# Fitting a helical minibinder to a PilZ domain

A protein surface that mixes hydrocarbon with charge poses a chemical problem: a partner must cover the greasy patches without stripping water from polar groups it cannot satisfy. The strands and loops of this target, a bacterial PilZ domain-containing protein, form such a surface.

Target sequence: MENIDRKTIKAEKRKLKRFKTKNLSFALLKSSFYEELGEIVDIGKGGLAFQYLVGEDRIKEPVELDIMLAGNGVHIKKIPCKTISDFEITNEIYFSSLKMRRHSIKFGELDNNQISELDYFIKQHTIGGAQTN

Starting binder, 77 residues: NNLNMDLSEENRLLTFYLIYMVIKKLQKEGKYDFELAREFFDEVYEEAVKAGKSLSPEEREFAFRALMSVVKFAASQ

The two are predicted to dock like this:
């Protein structure tokens, strides 16, 4: 029996692979009605996860986001996305009543400029991402 | 510029907290003003210090520069 199923599964896992960011970076989530800031914790070709603080309401529904690096303004704009998951993290901020949540998203259709900027970001600003195609 | 500040996990969280709180204050003011951002950063940082959390001078400067890059980007939208 061939190993075709294993190769397909391995290739699909590579497409979904995310890498932890090594530089402090942010997602700015935008809609017609709000902007929310999160810290990116991992990112790949198909999506990212970020952590954010909740004082009132958690992030809701599909969003568009921008990606930026702390301190030096590398920006990827208007990334369409859909929520995969959103849940409370049991870790707490000792000096604040705010709760922390983890939000994972899947990217929608990216244009060529967004793809190029994302590839650069993964290669330069993640742990392990320099080995991606 | 140097984007590689070695932050402990705790100091990374504190840095994000400082930036988050200033951005929320600026949003409530209805504009991303650089002078207000600086004033709010000092205010939020002093509150963190009162709660027993602090950054080295180098880490504080990095956090401030990171804040201003966010403010500059948000203001350009």
């Amino acid at each position: 029996m061939e190993n075709i199923d294993r190769k397909t599964i391995k290739a699909e896992k590579r497409k979904l692979k995310r890498f932890k960011t090594k530089n402090l970076s942010f997602a700015l989530l935008k809609s017609s009605f709000y902007e929310e800031l999160g810290e990116i914790v991992d990112i790949g070709k198909g999506g990212l996860a970020f952590q954010y603080l909740v004082g009132e309401d958690r992030i809701k529904e599909p969003v568009e986001l921008d990606i930026m690096l702390a301190g030096n303004g590398v920006h990827i704009k208007k990334i369409p996305c859909k929520t995969i998951s959103d849940f409370e993290i049991t870790n707490e901020i000792y000096f604040s009543s705010l709760k922390m949540r983890r939000h994972s998203i899947k990217f929608g259709e990216l244009d060529n400029n967004q793809i190029s900027e994302l590839d650069y970001f993964i290669k330069q600003h993640t742990i392990g991402g320099a080995q991606t195609n | 510029n140097n984007l590689n500040m070695d932050l402990s996990e705790e100091n990374r969280l504190l840095t994000f907290y400082l930036i988050y709180m200033v951005i929320k204050k600026l949003q409530k003011e209805g504009k991303y003003d650089f002078e207000l951002a600086r004033e709010f950063f000092d205010e939020v940082y002093e509150e963190a210090v009162k709660a027993g959390k602090s950054l080295s001078p180098e880490e504080r400067e990095f956090a401030f520069r990171a804040l201003m890059s966010v403010v500059k980007f948000a203001a350009s939208q």

All structures and changes in binding described here are computed, not measured. Each step changes the binder and is compared with the parent sequence, the best design up to that point.

## Step 1: R12N/F16A/Y32F

In binder helix 2, R12 touches target L24 and forms a salt bridge with E39, while F16 lies across target F26, L37, G38, E39, Y52 and L53. Binder loop residue Y32 hydrogen-bonds to target E35. Upon R12N/F16A/Y32F, the complex is predicted to form far less readily. No reliable binding geometry emerges, perhaps because several anchors vanish together.

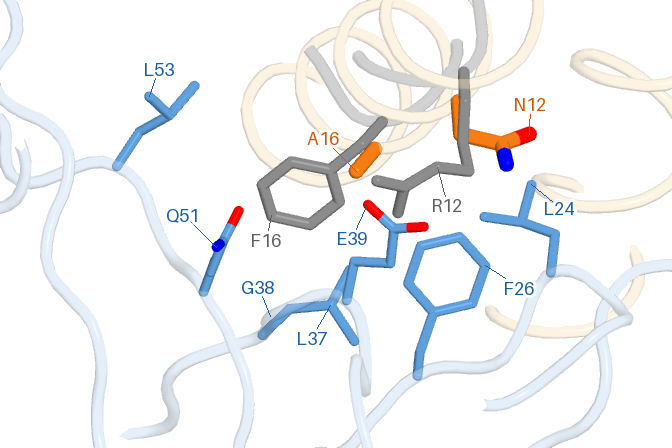
F16A and R12N near target L24, F26, L37 and E39, with old side chains gray, new ones orange and target residues blue. The close-ups each come from a single predicted structure, whose polar contacts are dashed; only those that persist from model to model count as bonds in the text.

## Step 2: R12F/S69T

Binder R12 pairs with target E39; S69, in helix 4, grazes the target's 69–72 loop. The R12F/S69T variant may well bind less tightly, by prediction. F12 still meets target L24 and E39, and T69 hydrogen-bonds to the target G71 backbone. A nonpolar ring may be a poor neighbour for a carboxylate.

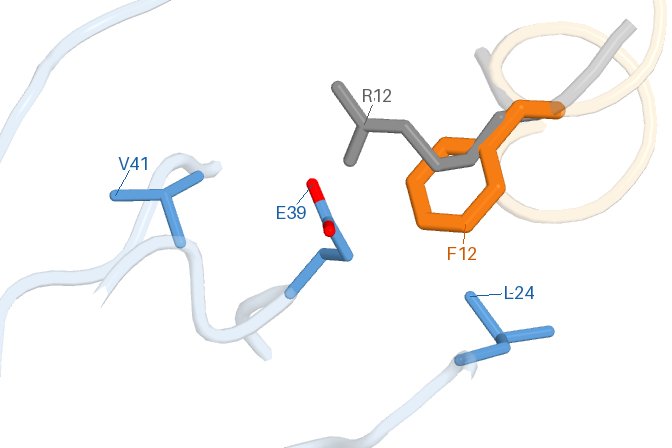
R12F beside target L24, E39 and V41.

## Step 3: L3A/L13V/F16Q

Binder L3, in helix 1, skims target N23 and G71; L13 touches target I93 and M100; F16 covers the strands. In a word, the prediction for L3A/L13V/F16Q is worse. Q16 hydrogen-bonds to the target Q51 backbone, probably a poor exchange for the ring's broad contact.

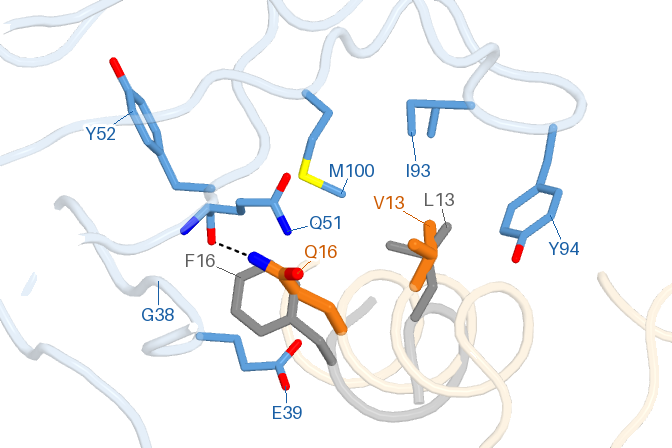
F16Q and L13V near target E39, Q51, Y94 and M100.

## Step 4: L3Y/L13V

Binder L3 sits loosely by target N23, and L13 against I93 and M100. The main point about L3Y/L13V is that it leaves the predicted interaction about the same. Y3 reaches target L69 and H125, and V13 retains I93. Tolerance of valine here points suspicion at F16Q in step 3.

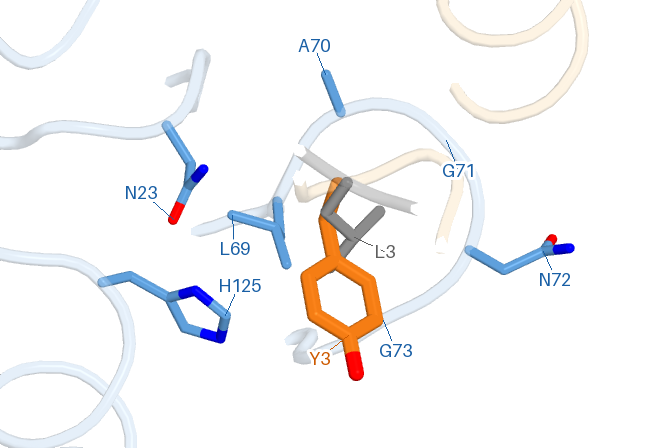
L3Y near target N23, L69 and H125.

## Step 5: L3F/Y20L

Binder L3 makes only glancing contact; Y20, in helix 2, rests on target L53 and hydrogen-bonds to its backbone. In the model, L3F/Y20L makes the binder hold about as well. The binder shifts, F3 meeting target A70 and G71, and L20 meeting L37, L53 and M100. Nonpolar contact may offset the lost bond.

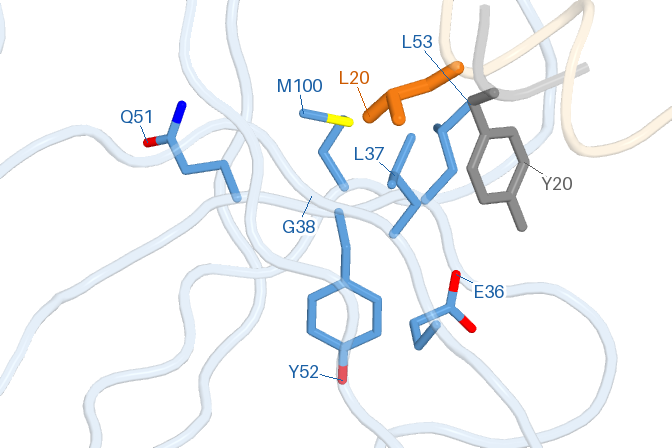
Y20L near target L37, L53 and M100.

## Step 6: R12Q

Binder R12 touches target L24 and pairs with E39. For the R12Q variant, predicted binding strength grows, and it becomes the parent sequence. Q12 has no lasting target contact, while binder Y17 gains target L98 and binder S69 bonds to the G71 backbone. The salt bridge is evidently dispensable, though the contacts do not clearly explain the gain.

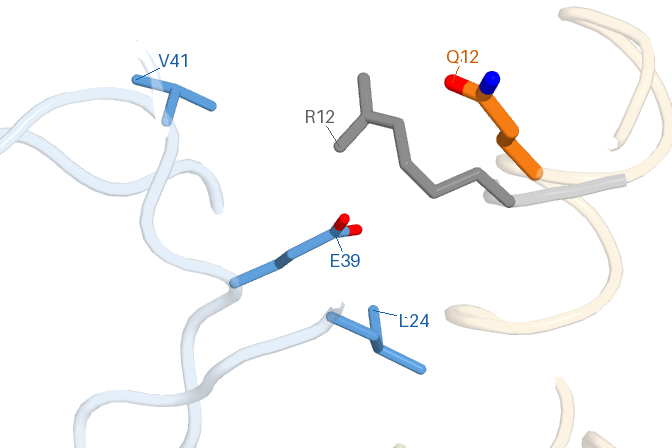
R12Q beside target L24, E39 and V41.

## Step 7: Y17A

Binder Y17, in helix 2, lies against target F95, S96 and L98. Upon Y17A, the modelled complex forms less readily. Alanine only brushes this loop, and binder K53 also loses target F95. The ring probably supplies cover that nothing in this variant fully replaces.

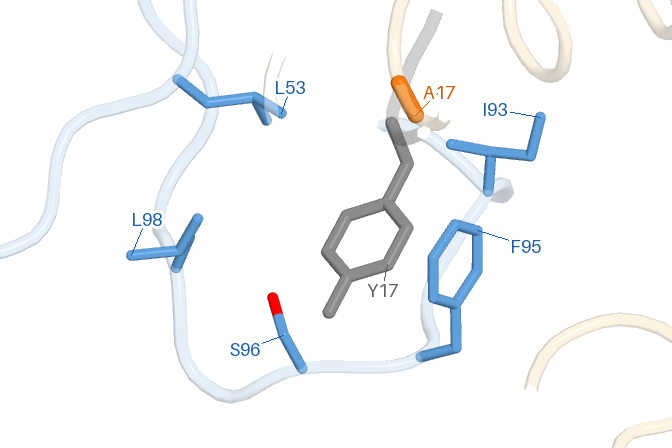
Y17A near target F95, S96 and L98.

## Step 8: N2Q/F73Y

Binder N2 makes no regular contact; F73, in helix 4, touches target M68 and residues 73–75. The N2Q/F73Y variant is expected to bind about as tightly. Y73 keeps M68 and hydrogen-bonds to target D66, a bond that may merely repay the water it displaces.

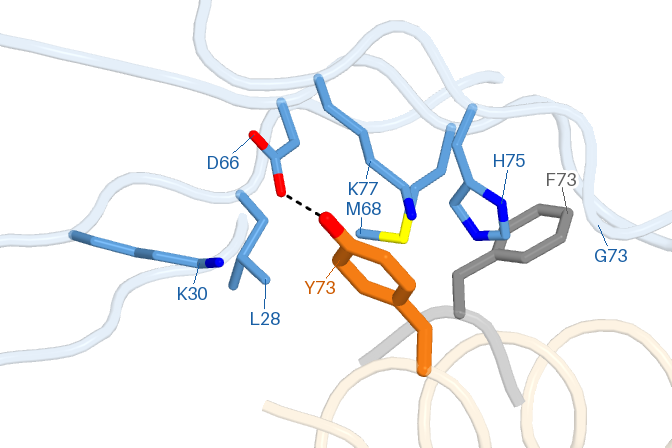
F73Y near target L28, D66, M68 and H75.

## Step 9: T15S/A66I

Binder T15 (helix 2) and A66 (helix 4) lightly touch target L24, and A66 also skims A70. The predicted verdict on T15S/A66I is far worse. S15 stays marginal, while I66 presses against target L24 and F26. Its branched bulk may disturb the seating of helix 4, which loses hydrogen bonds to target G71 and, just past its end, D66.

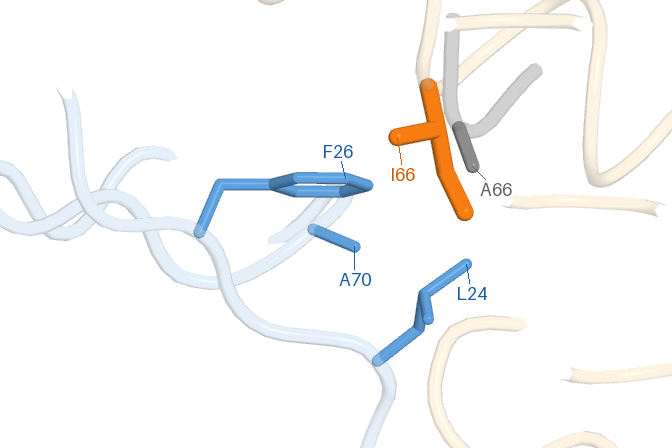
A66I near target L24, F26 and A70.

## Step 10: L14I/F16A/Q77A

Binder L14 touches target F95, F16 spans the strands, and terminal Q77 hydrogen-bonds to target K30 and D66. The thing to know about L14I/F16A/Q77A is that it greatly weakens the predicted interaction. I14 and A77 lose their hold, and A16 retains only target E39. The missing ring is the likeliest cause, though it is not isolated.

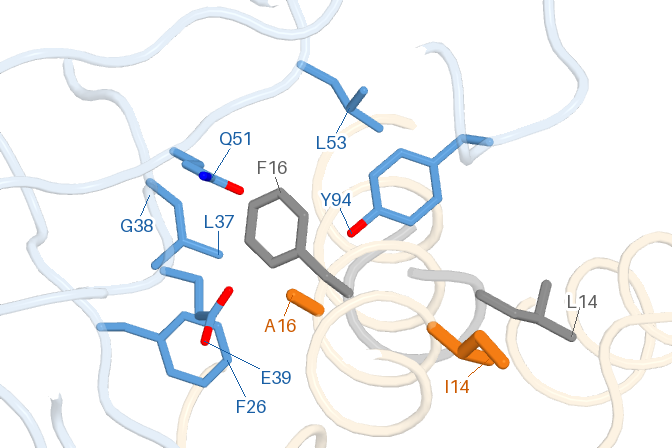
F16A and L14I near target F26, L37, E39 and Y94.

## Step 11: Y20L/F73G

Binder Y20 bonds to the target L53 backbone, and F73 covers target M68 and H75. Y20L/F73G makes the binder hold less well in the model. L20 touches target L37 and L53; G73 scarcely reaches the target. Since step 5 tolerates Y20L, suspicion falls on glycine, which removes a ring and tends to loosen helices.

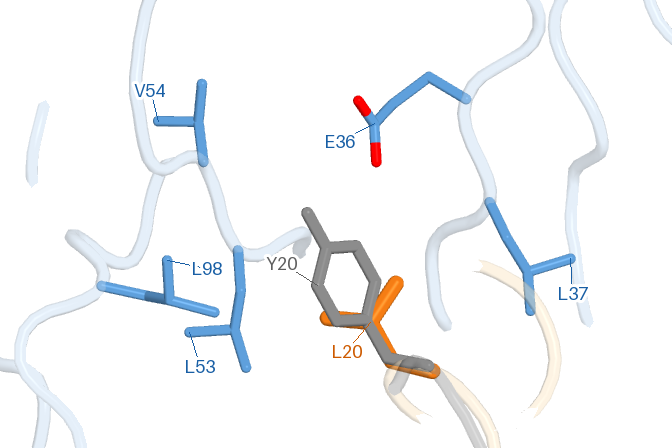
Y20L near target L37, L53 and L98.

## Step 12: F16W/S76W

Binder F16 occupies the patch around target G38; S76, in helix 4, grazes target H75 and K77. For F16W/S76W, predicted binding strength shrinks sharply. W16 keeps most of the patch and W76 meets target K77. The contacts do not explain so large a loss, though either indole may be too bulky.

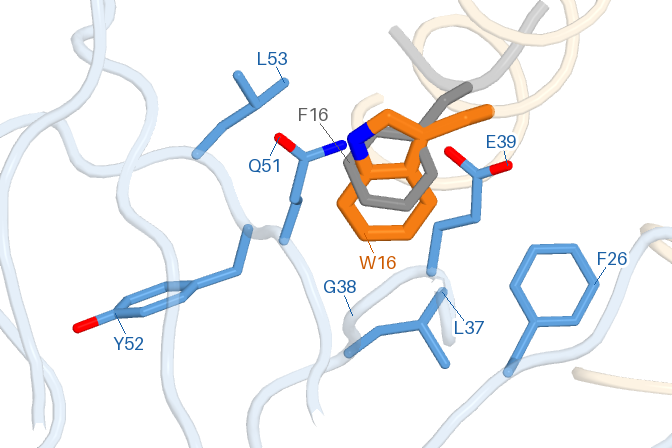
F16W near target F26, L37, G38 and L53.

## Step 13: F16K/I23K

Binder F16 and I23, both in helix 2, share target L37. Upon F16K/I23K, the complex is predicted to form far less readily. The binder finds no dependable placement, plausibly because burying charges against hydrocarbon is costly.

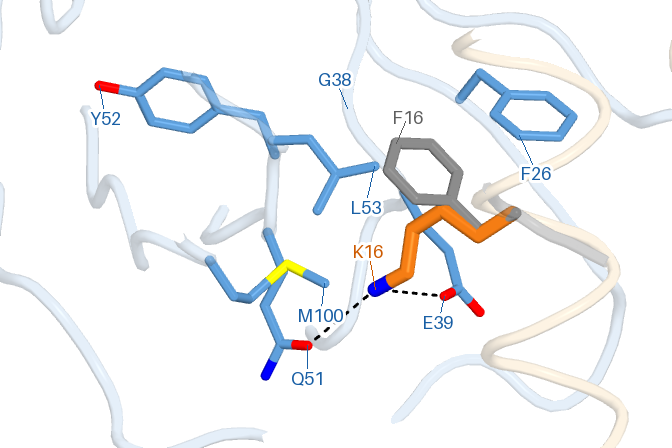
F16K near target F26, G38, E39 and L53.

## Step 14: S8T/Y17A/K53Q

Binder loop residue S8 has no stable contact, while Y17 and loop residue K53 both touch target F95. The S8T/Y17A/K53Q variant may well bind about as tightly, by prediction. The binder shifts: A17 meets target I93, and Q53 hydrogen-bonds to the backbone of target E92 and Y94. This new grip may compensate for the loss seen in step 7.

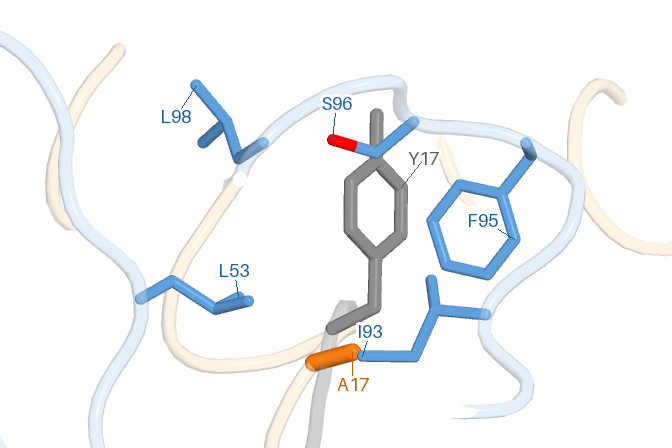
Y17A near target I93, F95 and L98.

## Step 15: M5R/E9K/L13D

Binder M5 (helix 1) and E9 (helix 2) lack persistent contacts; L13 touches target I93. In a word, M5R/E9K/L13D is predicted to be better, and it becomes the parent sequence. The binder repositions, K9 forming a salt bridge with target E39 and binder N4 bonding to the target L24 backbone. These gains may outweigh the repulsion between D13 and target E39, but no single change can take the credit.

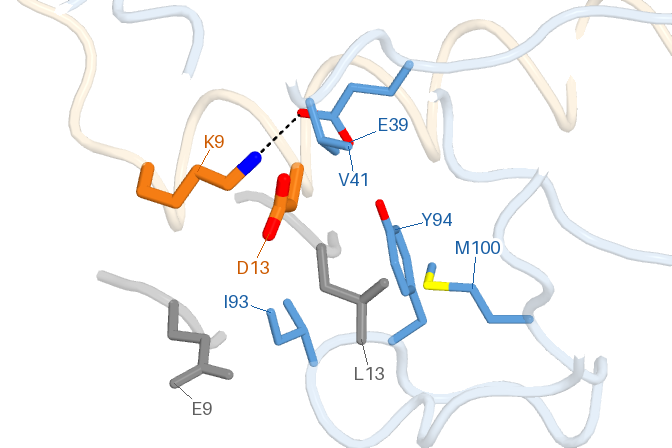
L13D and E9K near target E39, I93 and Y94.

## Step 16: D13E/F73H/A74G

Binder D13 touches target I93 and makes a backbone bond to Y94; F73 contacts target L28, F33, D66 and H75; A74 touches target F33. Chiefly, D13E/F73H/A74G weakens the predicted interaction. E13 approaches acidic target E92, G74 loses contact, and H73 bonds to D66 but gives up F33. Repulsion and reduced nonpolar cover may both contribute.

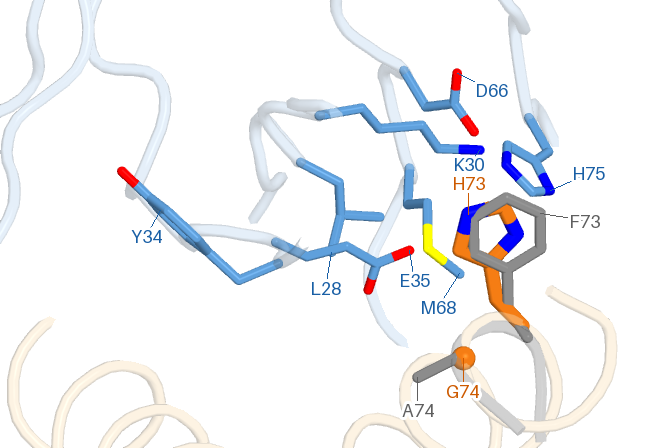
F73H and A74G near target L28, D66 and H75.

## Step 17: F16H

Binder F16 rests on target F26, L37, G38, E39 and L53. In the model, F16H makes the binder hold far less well. H16 retains only E39, the binder moves, and its N4 loses its grip. This isolated change suggests that a smaller, more polar ring cannot cover the patch.

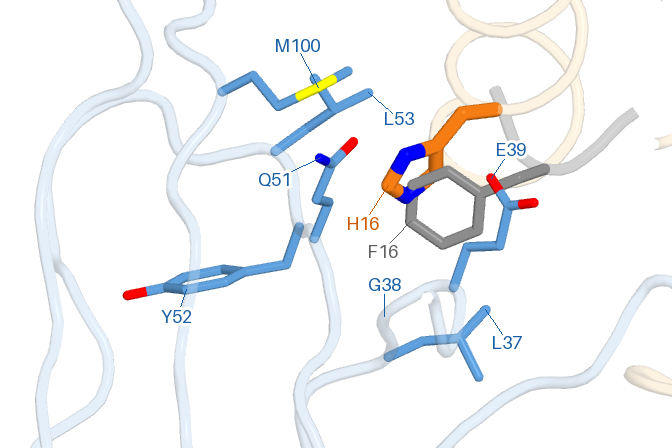
F16H near target L37, G38, E39 and L53.

## Step 18: F16L/Q27K/F62M

Binder F16 covers the strands, Q27 (helix 2) skims target Y34 and E35, and F62 (helix 4) touches target A70 and G71. For F16L/Q27K/F62M, predicted binding strength falls steeply. The binder slips: L16 meets target L24, E39 and I93, and M62 loses contact. A salt bridge from K27 to target E36 apparently cannot replace the lost rings.

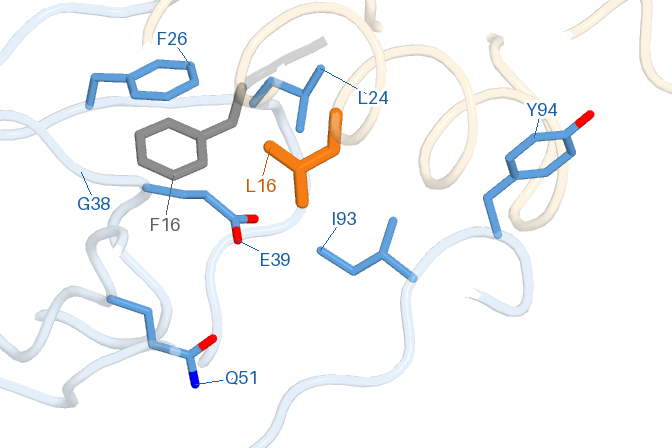
F16L near target L24, E39 and I93.

## Step 19: F16Y/I19T

Binder F16 and its helix neighbour I19 both touch target F26. Upon F16Y/I19T, the complex is predicted to form more readily, and the changes are kept. Y16 preserves the ring's footprint and hydrogen-bonds to the backbone of target L37 and L53, while T19 touches F26 and L37. Satisfying backbone groups without sacrificing cover probably helps, although neither change is tested alone.

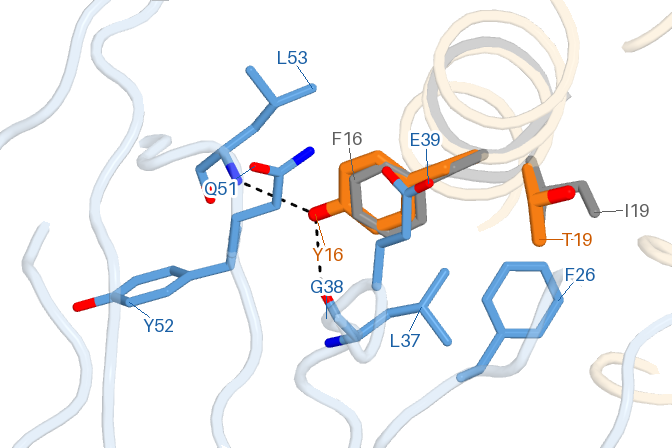
F16Y and I19T near target F26, L37 and L53.

## What this target wants

The best design carries M5R/E9K/R12Q/L13D/F16Y/I19T and is predicted to bind far better than the start, with a confidently modelled interface.

Final binder: NNLNRDLSKENQDLTYYLTYMVIKKLQKEGKYDFELAREFFDEVYEEAVKAGKSLSPEEREFAFRALMSVVKFAASQ

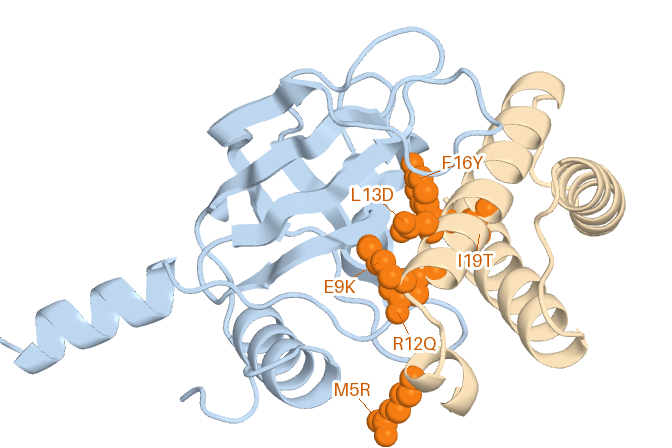
The final complex, with the target pale blue, the binder pale orange and side chains that differ from the start as orange spheres.

Above all, the predictions favor a six-membered aromatic ring at binder position 16, over target F26, L37, G38 and L53. Tyrosine, paired with T19, does best. Every variant with a smaller, charged or bulkier residue at 16 fares worse, though only histidine is tested alone.

Around this anchor, they favor binder Y17 against the target's F95 loop unless other contacts compensate, tyrosine or leucine at 20 against target L53, and phenylalanine or tyrosine at 73 near target M68 and H75. At the polar edge, they favor glutamine at binder position 12 and, alongside R5 and D13, lysine at 9 facing target E39.

Combined changes suggest avoiding bulk at binder position 66, glycine in helix 4, and charge against target L37. An added hydrogen bond or salt bridge is no guarantee of better predicted binding, especially when it costs nonpolar cover.